# Substitutions in an antibody Fv against Thor profilin

The starting design is an antibody Fv directed at Thor profilin, from a Thorarchaeota archaeon. Its light chain and CDR-H3 lie against a target helix, while CDR-H1 covers neighbouring strands and loops. All structures and changes in binding described here are computed, not measured.

Target: MSDPVMDAYTQAYNSSGNMVQAFGVISESGQVLWQSNNWDLTADASTLMSAVKSRASSVIQNQVKYSTMRSTPESLVARNVQGSGILILTKIDTTSDRWVVAWADAQAQPDGVYVDVDRAAKTLRGKI

Starting design: VH: EVTLKESGPALVKPTQTLTLTCTFSGFELSNIMVSVGWIRQPPGKALEWLANINWSDKKDYNPSLKNRLTISKDTSKNQVVLTMTNMDPVDTATYYCARADPLKIGVWGQGTMVTVSS VL: DIQMTQSPSSLSASVGDRVTITCLASEDIQQLLAWYQQKPGKAPKLLIYAAGYLESGVPSRFSGSGSGTDYTLTISSLQPEDFATYYCQQNFNLPLTFGGGTKVEIK

A model of the two together, with the target as the first chain:
């Protein structure tokens, strides 16, 4: 049986033209439930969730600062201030405490990769 | 355009240390999520993965060769270096460097042939 | 280590034939399987990743399928430029391992 989170990552990776290069699932309490093997979210998950909840104008992940491009109660899209990458968070389900977090290449279009990540996140509904 | 190119000696004597340099362009290893690694192929035989290094300096080695391999990077020069000690004629192969991520080894260098003989 | 067993080791086929190559993993690799084409004197070229995803620029006559331990590369209509050696490779666990290869020869 395939891992549904790995399938979601692979879907976002493919649909974005390989621009979505890292993927994870975290809880609102800051617990890492899944992460791609190229990305350690353990130290940052709580900070990421705090940034979403506060609608922060910036967020730091792995000592890299991202400037928020837009934020809603259920999503955050931020670009590295030096232009090296895009950080994306989206809530899996309105009634769940689980969020997808993803990283995309700087050459990606932020709204386009957000759609790719959000579609992949929605495939996780009811599966974990 | 992403490219990688291997450089190093074509001929090495048994017991010597091989040092190979991979010079790449079209991407920065200082950015996240990708790795550069080494794969070899003896003449007429299958491919064998040797080692990977990523942006955070995480290093992975083939355990059958772990005590003989060292991988390092110089991100300012866009280079990755592989050192392999105690070379033997069975190590004669084409050595490739390549860019990889969790899903694929997507871009390969042209390869460099290394012959180990007296 | 995860062993990758390819079959057949070689085959001959005519232009236009459907060609199927199989790859068996010694344990479940959760579709983390790639296929490469290698022509003599050249580096491998990625064809398919994650079992069934076609790499950009690869002709649509190539397709991959499978799950668990059993994977297949299919060439739906063999072309003259397709004679090469094909390798499968798993990305599930270290060390990364390759199949022994399948040499495809044109009759």
């Amino acid at each position: 049986m395939s891992d549904p989170v790995m399938d979601a990552y692979t879907q976002a990776y493919n649909s974005s033209g390989n621009m979505v290069q890292a993927f994870g699932v975290i809880s609102e309490s800051g617990q890492v439930l899944w992460q791609s093997n190229n990305w350690d979210l353990t130290a940052d998950a709580s900070t990421l969730m705090s940034a979403v909840k506060s609608r922060a104008s910036s967020v730091i992940q792995n000592q890299v600062k991202y400037s928020t491009m837009r934020s809603t109660p259920e999503s955050l899209v931020a670009r590295n201030v030096q232009g090296s990458g895009i950080l994306i968070l989206t809530k899996i389900d309105t009634t769940s405490d689980r969020w997808v977090v993803a990283w995309a290449d700087a050459q990606a279009q932020p709204d386009g990769v957000y759609v790719d990540v959000d579609r992949a996140a929605k495939t996780l509904r009811g599966k974990i | 355009e992403v490219t990688l190119k291997e450089s190093g000696p074509a001929l090495v004597k048994p017991t010597q240390t091989l040092t190979l340099t991979c010079t790449f362009s079209g991407f920065e290893l200082s950015n996240i999520m990708v790795s550069v690694g080494w794969i070899r192929q003896p003449p007429g035989k299958a491919l064998e993965w040797l080692a990977n290094i990523n942006w955070s300096d995480k290093k992975d080695y083939n355990p059958s060769l772990k005590n003989r391999l060292t991988i390092s990077k110089d991100t300012s020069k866009n280079q990755v270096v592989l050192t392999m000690t105690n070379m033997d004629p069975v190590d004669t192969a084409t050595y490739y460097c390549a860019r990889a991520d969790p899903l694929k080894i997507g871009v390969w260098g042209q390869g460099t042939m290394v012959t180990v003989s007296s | 280590d995860i062993q990758m067993t390819q079959s057949p080791s070689s085959l001959s086929a005519s232009v236009g034939d459907r060609v199927t190559i199989t790859c068996l993993a010694s344990e479940d690799i959760q579709q983390l399987l790639a296929w490469y084409q290698q022509k003599p004197g050249k580096a491998p070229k990625l064809l398919i990743y994650a079992a069934g995803y076609l790499e950009s620029g690869v002709p649509s006559r190539f397709s991959g399928s499978g799950s668990g331990t059993d994977y297949t590369l299919t060439i739906s209509s063999l072309q003259p430029e397709d004679f090469a050696t094909y390798y499968c490779q798993q990305n599930f666990n270290l060390p990364l391992t390759f199949g022994g290869g399948t040499k495809v020869e044109i009759k």

Residues are numbered sequentially along each chain. Heavy-chain Asp101, Leu103 and Lys104 join light-chain Tyr49 around target Tyr13 on the helix, and heavy-chain Asn31, Ile32 and Met33 rest against target Trp103.

## 1. Heavy-chain W55Y and light-chain Y49N

Heavy-chain Trp55 touches target Asn62, while light-chain Tyr49, a framework residue, lies against target Tyr13 and hydrogen-bonds to Asn14 and Asn18. With tyrosine and asparagine in their respective places, predicted affinity is essentially unchanged, and the starting design is retained. Tyr55 makes no lasting contact, but Asn49 keeps the bond to target Asn14, which may make the ring's loss tolerable.

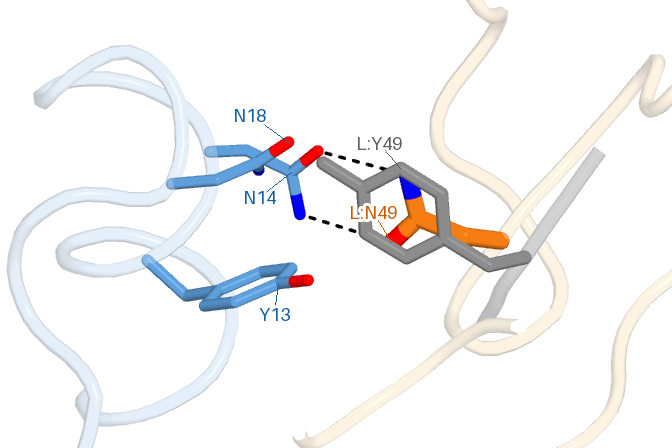
Light-chain Y49N, with the old side chain in gray, the new one in orange, and target Tyr13, Asn14 and Asn18 in blue. Throughout, dashed lines are the polar contacts of just the one model drawn; a bond that most other predictions lack is treated as absent in the text.

## 2. Heavy-chain D101F and light-chain Y49D

Phenylalanine replaces heavy-chain Asp101, which hydrogen-bonds to target Tyr13, and aspartate replaces light-chain Tyr49 beside the same ring. Predicted binding is far weaker, and the pair is dropped. The Fv cannot be placed reliably, so its new contacts are unknown. Disrupted hydrogen bonding around target Tyr13 is a possible cause.

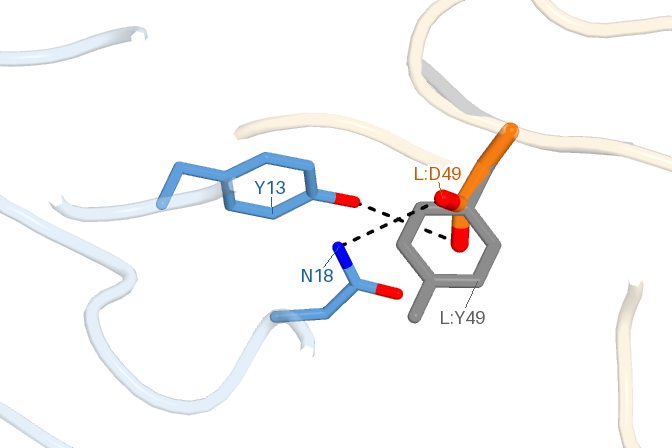
Light-chain Y49D near target Tyr13 and Asn18, with the old binder overlaid on the new pose.

## 3. Heavy-chain L103A

Leu103 in CDR-H3, which rests against target Tyr9 and Tyr13, is shortened to alanine. This substitution alone is predicted to weaken binding greatly and is not kept. The resulting pose is uncertain, but a methyl group is probably too small to cover these aromatic rings.

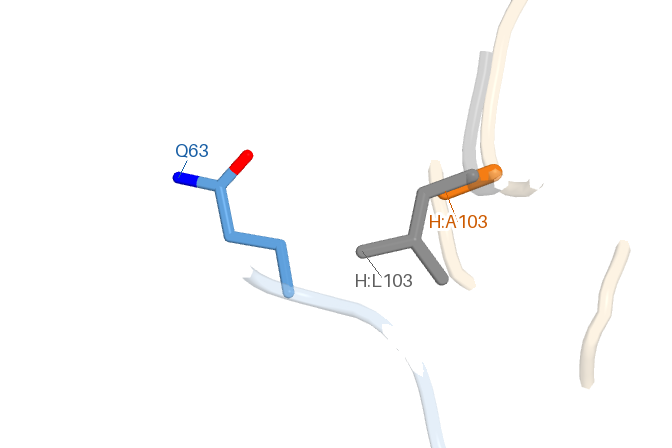
Heavy-chain L103A and target Gln63, with the old binder superimposed on the new pose.

## 4. Light-chain E55H

Histidine replaces Glu55 in CDR-L2, which only grazes target Asn18. Predicted affinity decreases, so glutamate stays. His55 has no stable target contact, and heavy-chain Lys104 trades its packing against target Tyr13 for a hydrogen bond. The glutamate may act indirectly, perhaps by positioning that lysine through its charge.

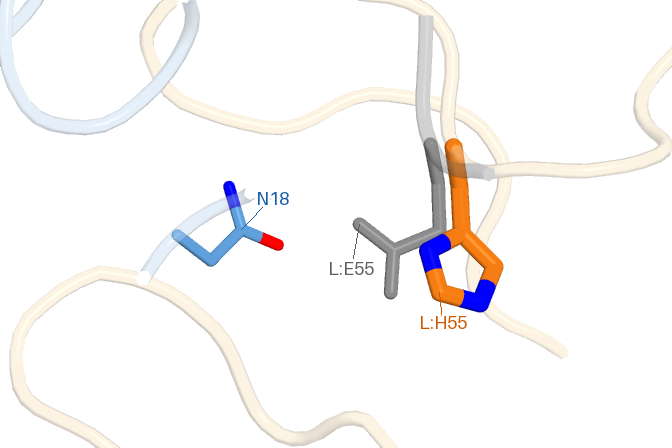
Light-chain E55H beside target Asn18.

## 5. Heavy-chain V34S/K104L

Val34 in CDR-H1 brushes target Gln21, whereas Lys104 lies along target Tyr13 and hydrogen-bonds to Asn18. The double variant is predicted to bind more weakly and is set aside. Ser34 remains marginal and Leu104 still meets target Tyr13, but target Asn18 loses its bonds to both the lysine and light-chain Tyr49. That loss is a plausible cause, although V34S may contribute.

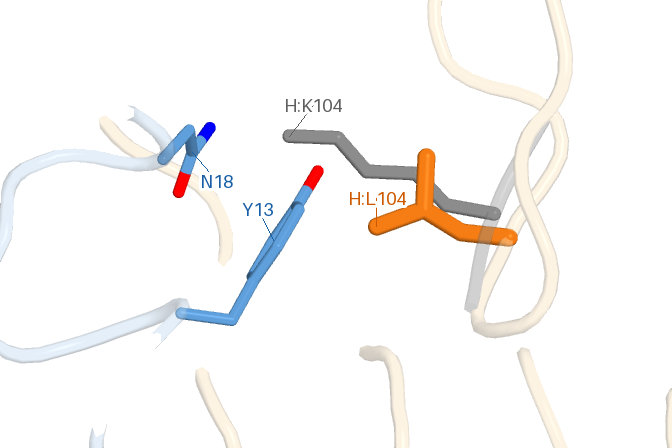
Heavy-chain K104L with target Tyr13 and Asn18.

## 6. Heavy-chain I32L/M33T

Ile32 touches target Trp103. Met33 sits among target Gln21, Ala22, Asn38, Trp39 and Trp103, its backbone bonded to Asn38. With leucine and threonine here, the Fv is less likely to bind, by the model, and neither is adopted. The pose shifts: Leu32 meets target Asp105, and Thr33 reaches only target Gln21 and Trp103. A short, polar threonine probably underfills this pocket.

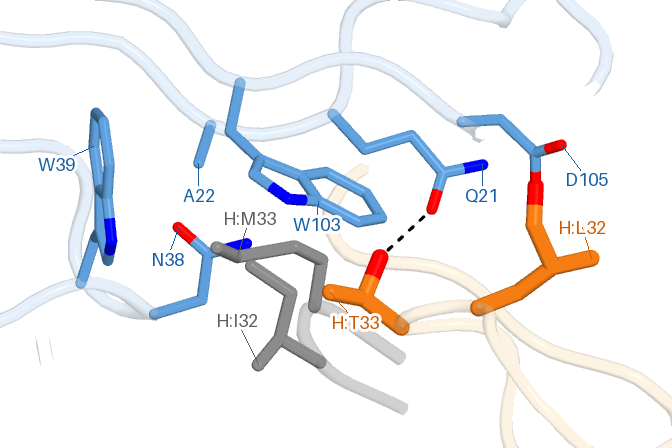
Heavy-chain I32L/M33T among target Gln21, Ala22, Asn38, Trp39, Trp103 and Asp105.

## 7. Light-chain Y49S

Tyr49, which contacts target Tyr13, Asn14 and Asn18, now becomes serine. Predicted affinity decreases sharply, and tyrosine is retained. No dependable pose emerges. Since asparagine is tolerated in trial 1, ring loss alone seems an incomplete explanation; serine may also be too short to bond to target Asn14.

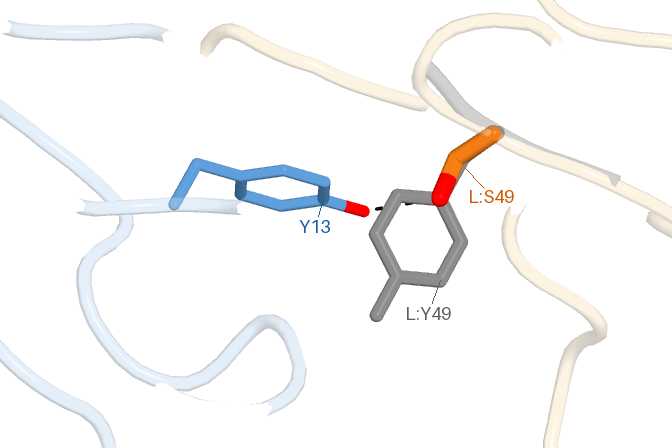
Light-chain Y49S near target Tyr13, with the old binder overlaid on the new pose.

## 8. Heavy-chain N31M/K104N

Methionine replaces Asn31, next to target Trp103, and asparagine replaces Lys104, the partner of target Tyr13 and Asn18. Predicted binding is much weaker, so both are discarded. Met31 contacts target Ser84 instead, and Asn104 bonds to target Tyr13 without reaching Asn18. Together with trial 5, this suggests that lysine's length and polar tip both matter, though neither trial isolates it.

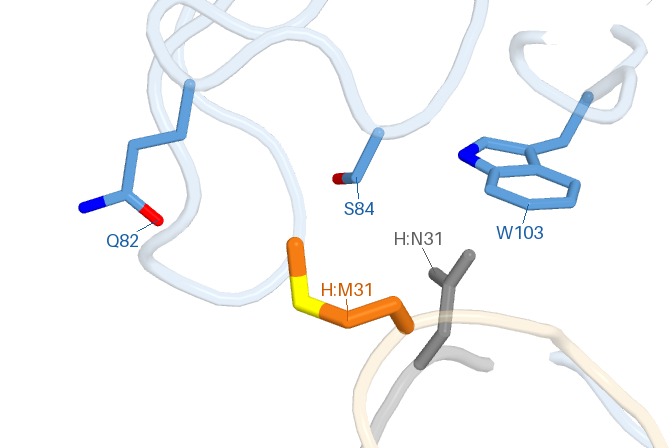
Heavy-chain N31M with target Gln82, Ser84 and Trp103.

## 9. Light-chain Y53H

Tyr53 in CDR-L2 covers Thr10 and Asn14 on the target helix. Histidine here is predicted to weaken binding, leaving the starting design as the best design so far. His53 touches only target Thr10, and heavy-chain Met33 loses contact with target Ala22 and Trp39. The smaller ring may support the Fv less well along the helix.

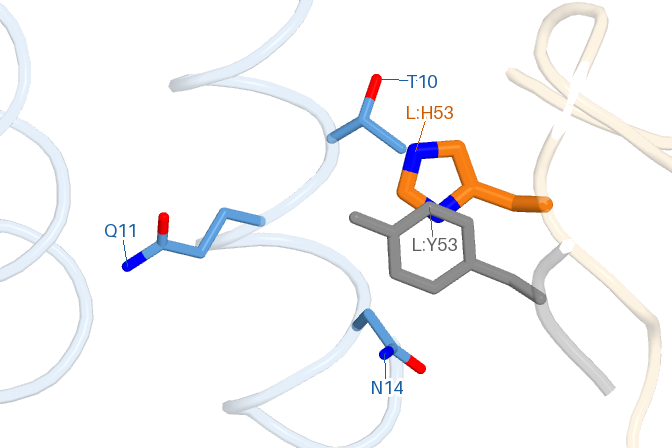
Light-chain Y53H against target Thr10, Gln11 and Asn14.

## 10. Heavy-chain M33F

Phenylalanine replaces Met33 in the pocket formed by target Gln21, Ala22, Asn38, Trp39 and Trp103. Predicted affinity increases, making this the best design so far. Phe33 touches the same residues, although the backbone bond to target Asn38 is lost. Elsewhere, light-chain Ala50 meets target Thr10, and the backbone of light-chain Phe92 bonds to target Asn37. A rigid aromatic ring likely fits the tryptophan-lined pocket better than flexible methionine.

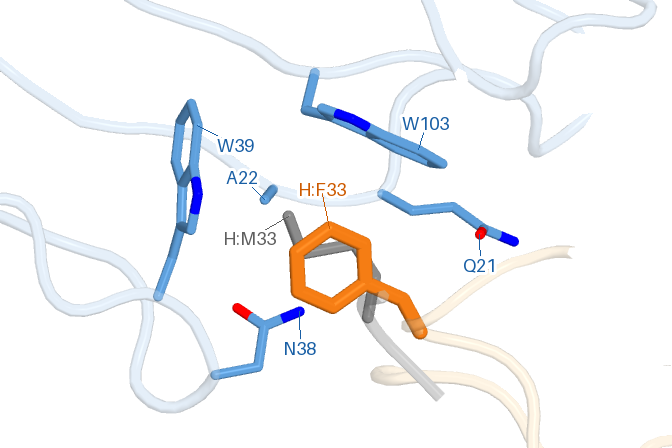
Heavy-chain M33F among target Gln21, Ala22, Asn38, Trp39 and Trp103.

## 11. Heavy-chain N31S/D101E

In the M33F design, Asn31 bonds to target Gln21 and Asp105 and touches Trp103, while Asp101 both contacts and bonds to target Tyr13. The variant is predicted to bind slightly more tightly, and both substitutions are carried forward. Ser31 keeps target Gln21 and Trp103, and Glu101 keeps the bond to target Tyr13. Heavy-chain Pro102 and Leu103 gain helix contacts, so the small benefit may reflect a better-seated CDR-H3, with neither substitution creditable alone.

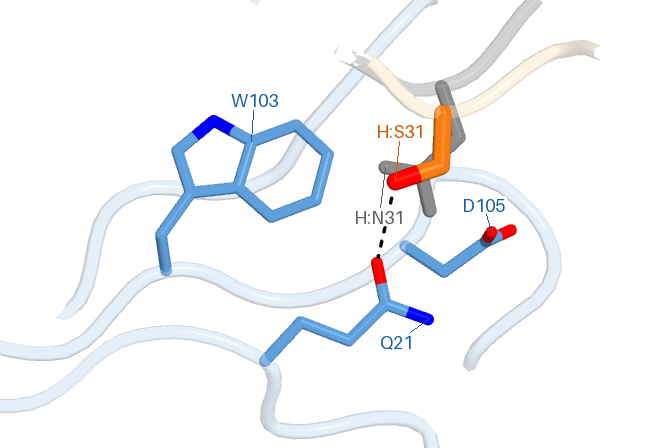
Heavy-chain N31S with target Gln21, Trp103 and Asp105.

## 12. Heavy-chain E28R/W55A

Neither Glu28 in CDR-H1 nor Trp55 in CDR-H2 consistently touches the target in the best design so far. With arginine and alanine at these positions, predicted binding is stronger, and the pair is kept. The new residues also lack lasting contacts, so the interface does not explain the gain.

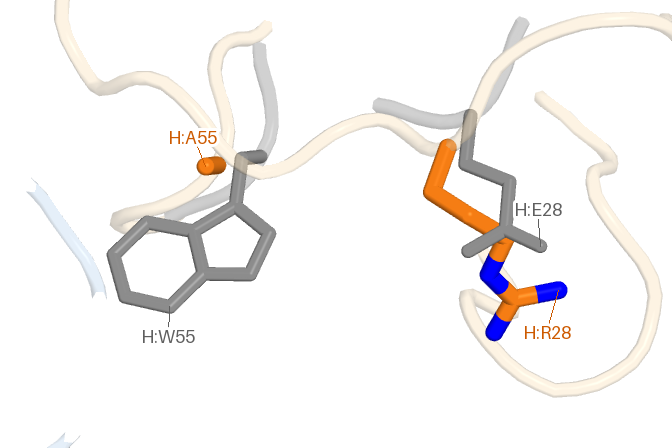
Heavy-chain E28R/W55A, with no target residue near enough to be shown.

## 13. Heavy-chain F33L and light-chain Q31Y

Heavy-chain Phe33 fills the tryptophan-lined pocket. Light-chain Gln31, in CDR-L1, touches target Ser2 and Met6 and bonds to Asp7 and the Asp3 backbone. Changing them to leucine and tyrosine decreases predicted affinity, and the pair is rejected. Leu33 misses target Ala22 and Trp39, while Tyr31 lacks the bond to target Asp7. Either loss could be responsible.

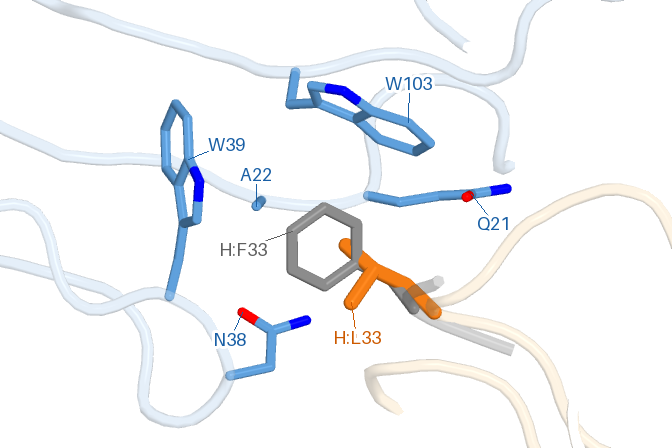
Heavy-chain F33L among target Gln21, Ala22, Asn38, Trp39 and Trp103.

## 14. Heavy-chain P102Y and light-chain Q31Y

Tyrosine replaces both heavy-chain Pro102, which rests on target Tyr13 and Gln21, and light-chain Gln31, the partner of target Asp7. The variant is predicted to bind far more weakly and is not retained. Tyr102 contacts target Tyr9 and Asn37 instead, while Tyr31 leaves the helix for target Met1 and Ser2. Proline's compact ring may shape CDR-H3, but its effect cannot be separated from that of Q31Y.

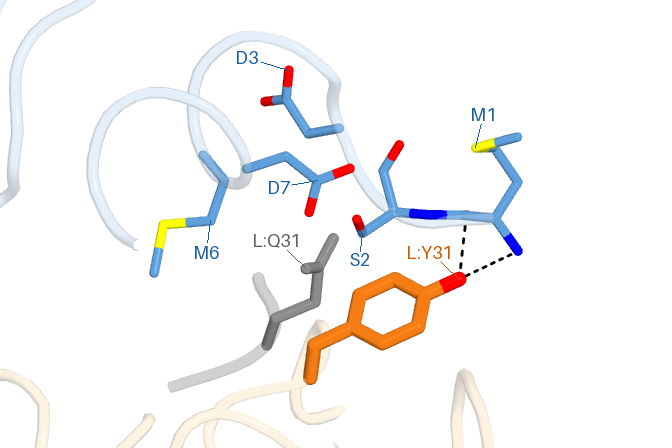
Light-chain Q31Y with target Met1, Ser2, Asp3, Met6 and Asp7.

## Final design and target preferences

The best design overall comes from trial 12 and carries heavy-chain E28R/N31S/M33F/W55A/D101E with an unchanged light chain. Its predicted binding is far stronger than that of the starting design, and its interface is modelled with confidence.

Final design: VH: EVTLKESGPALVKPTQTLTLTCTFSGFRLSSIFVSVGWIRQPPGKALEWLANINASDKKDYNPSLKNRLTISKDTSKNQVVLTMTNMDPVDTATYYCARAEPLKIGVWGQGTMVTVSS VL: DIQMTQSPSSLSASVGDRVTITCLASEDIQQLLAWYQQKPGKAPKLLIYAAGYLESGVPSRFSGSGSGTDYTLTISSLQPEDFATYYCQQNFNLPLTFGGGTKVEIK

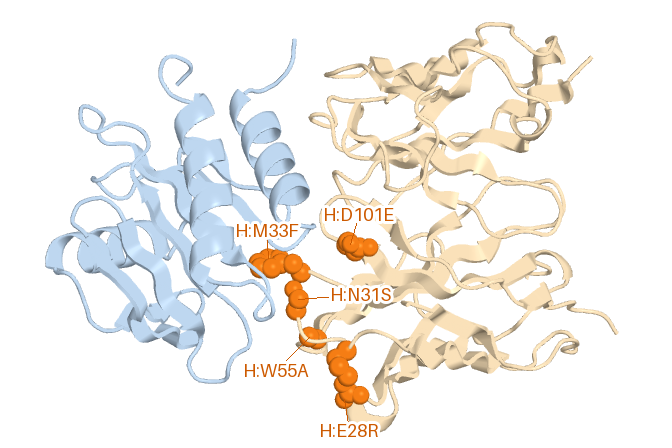
The final complex, with the target in pale blue, the binder in pale orange, and side chains that differ from the start as orange spheres.

The predictions favor a binder that fills the pocket at target Trp39 and Trp103 while enclosing target Tyr13. In the pocket, an aromatic ring at heavy-chain position 33 does best. At the helix, they favor a substantial hydrophobic residue at heavy-chain 103 and tyrosines at light-chain 49 and 53, with glutamate at light-chain 55. Paired substitutions more tentatively support an acid at heavy-chain 101, proline at 102 and lysine at 104, along with a small polar residue at heavy-chain 31 and glutamine at light-chain 31. The changes to avoid, by the model, are those that shrink heavy-chain 33 or 103 or light-chain 53, put serine at light-chain 49, or leave target Asp7, Asn14 or Asn18 without a hydrogen-bonding partner.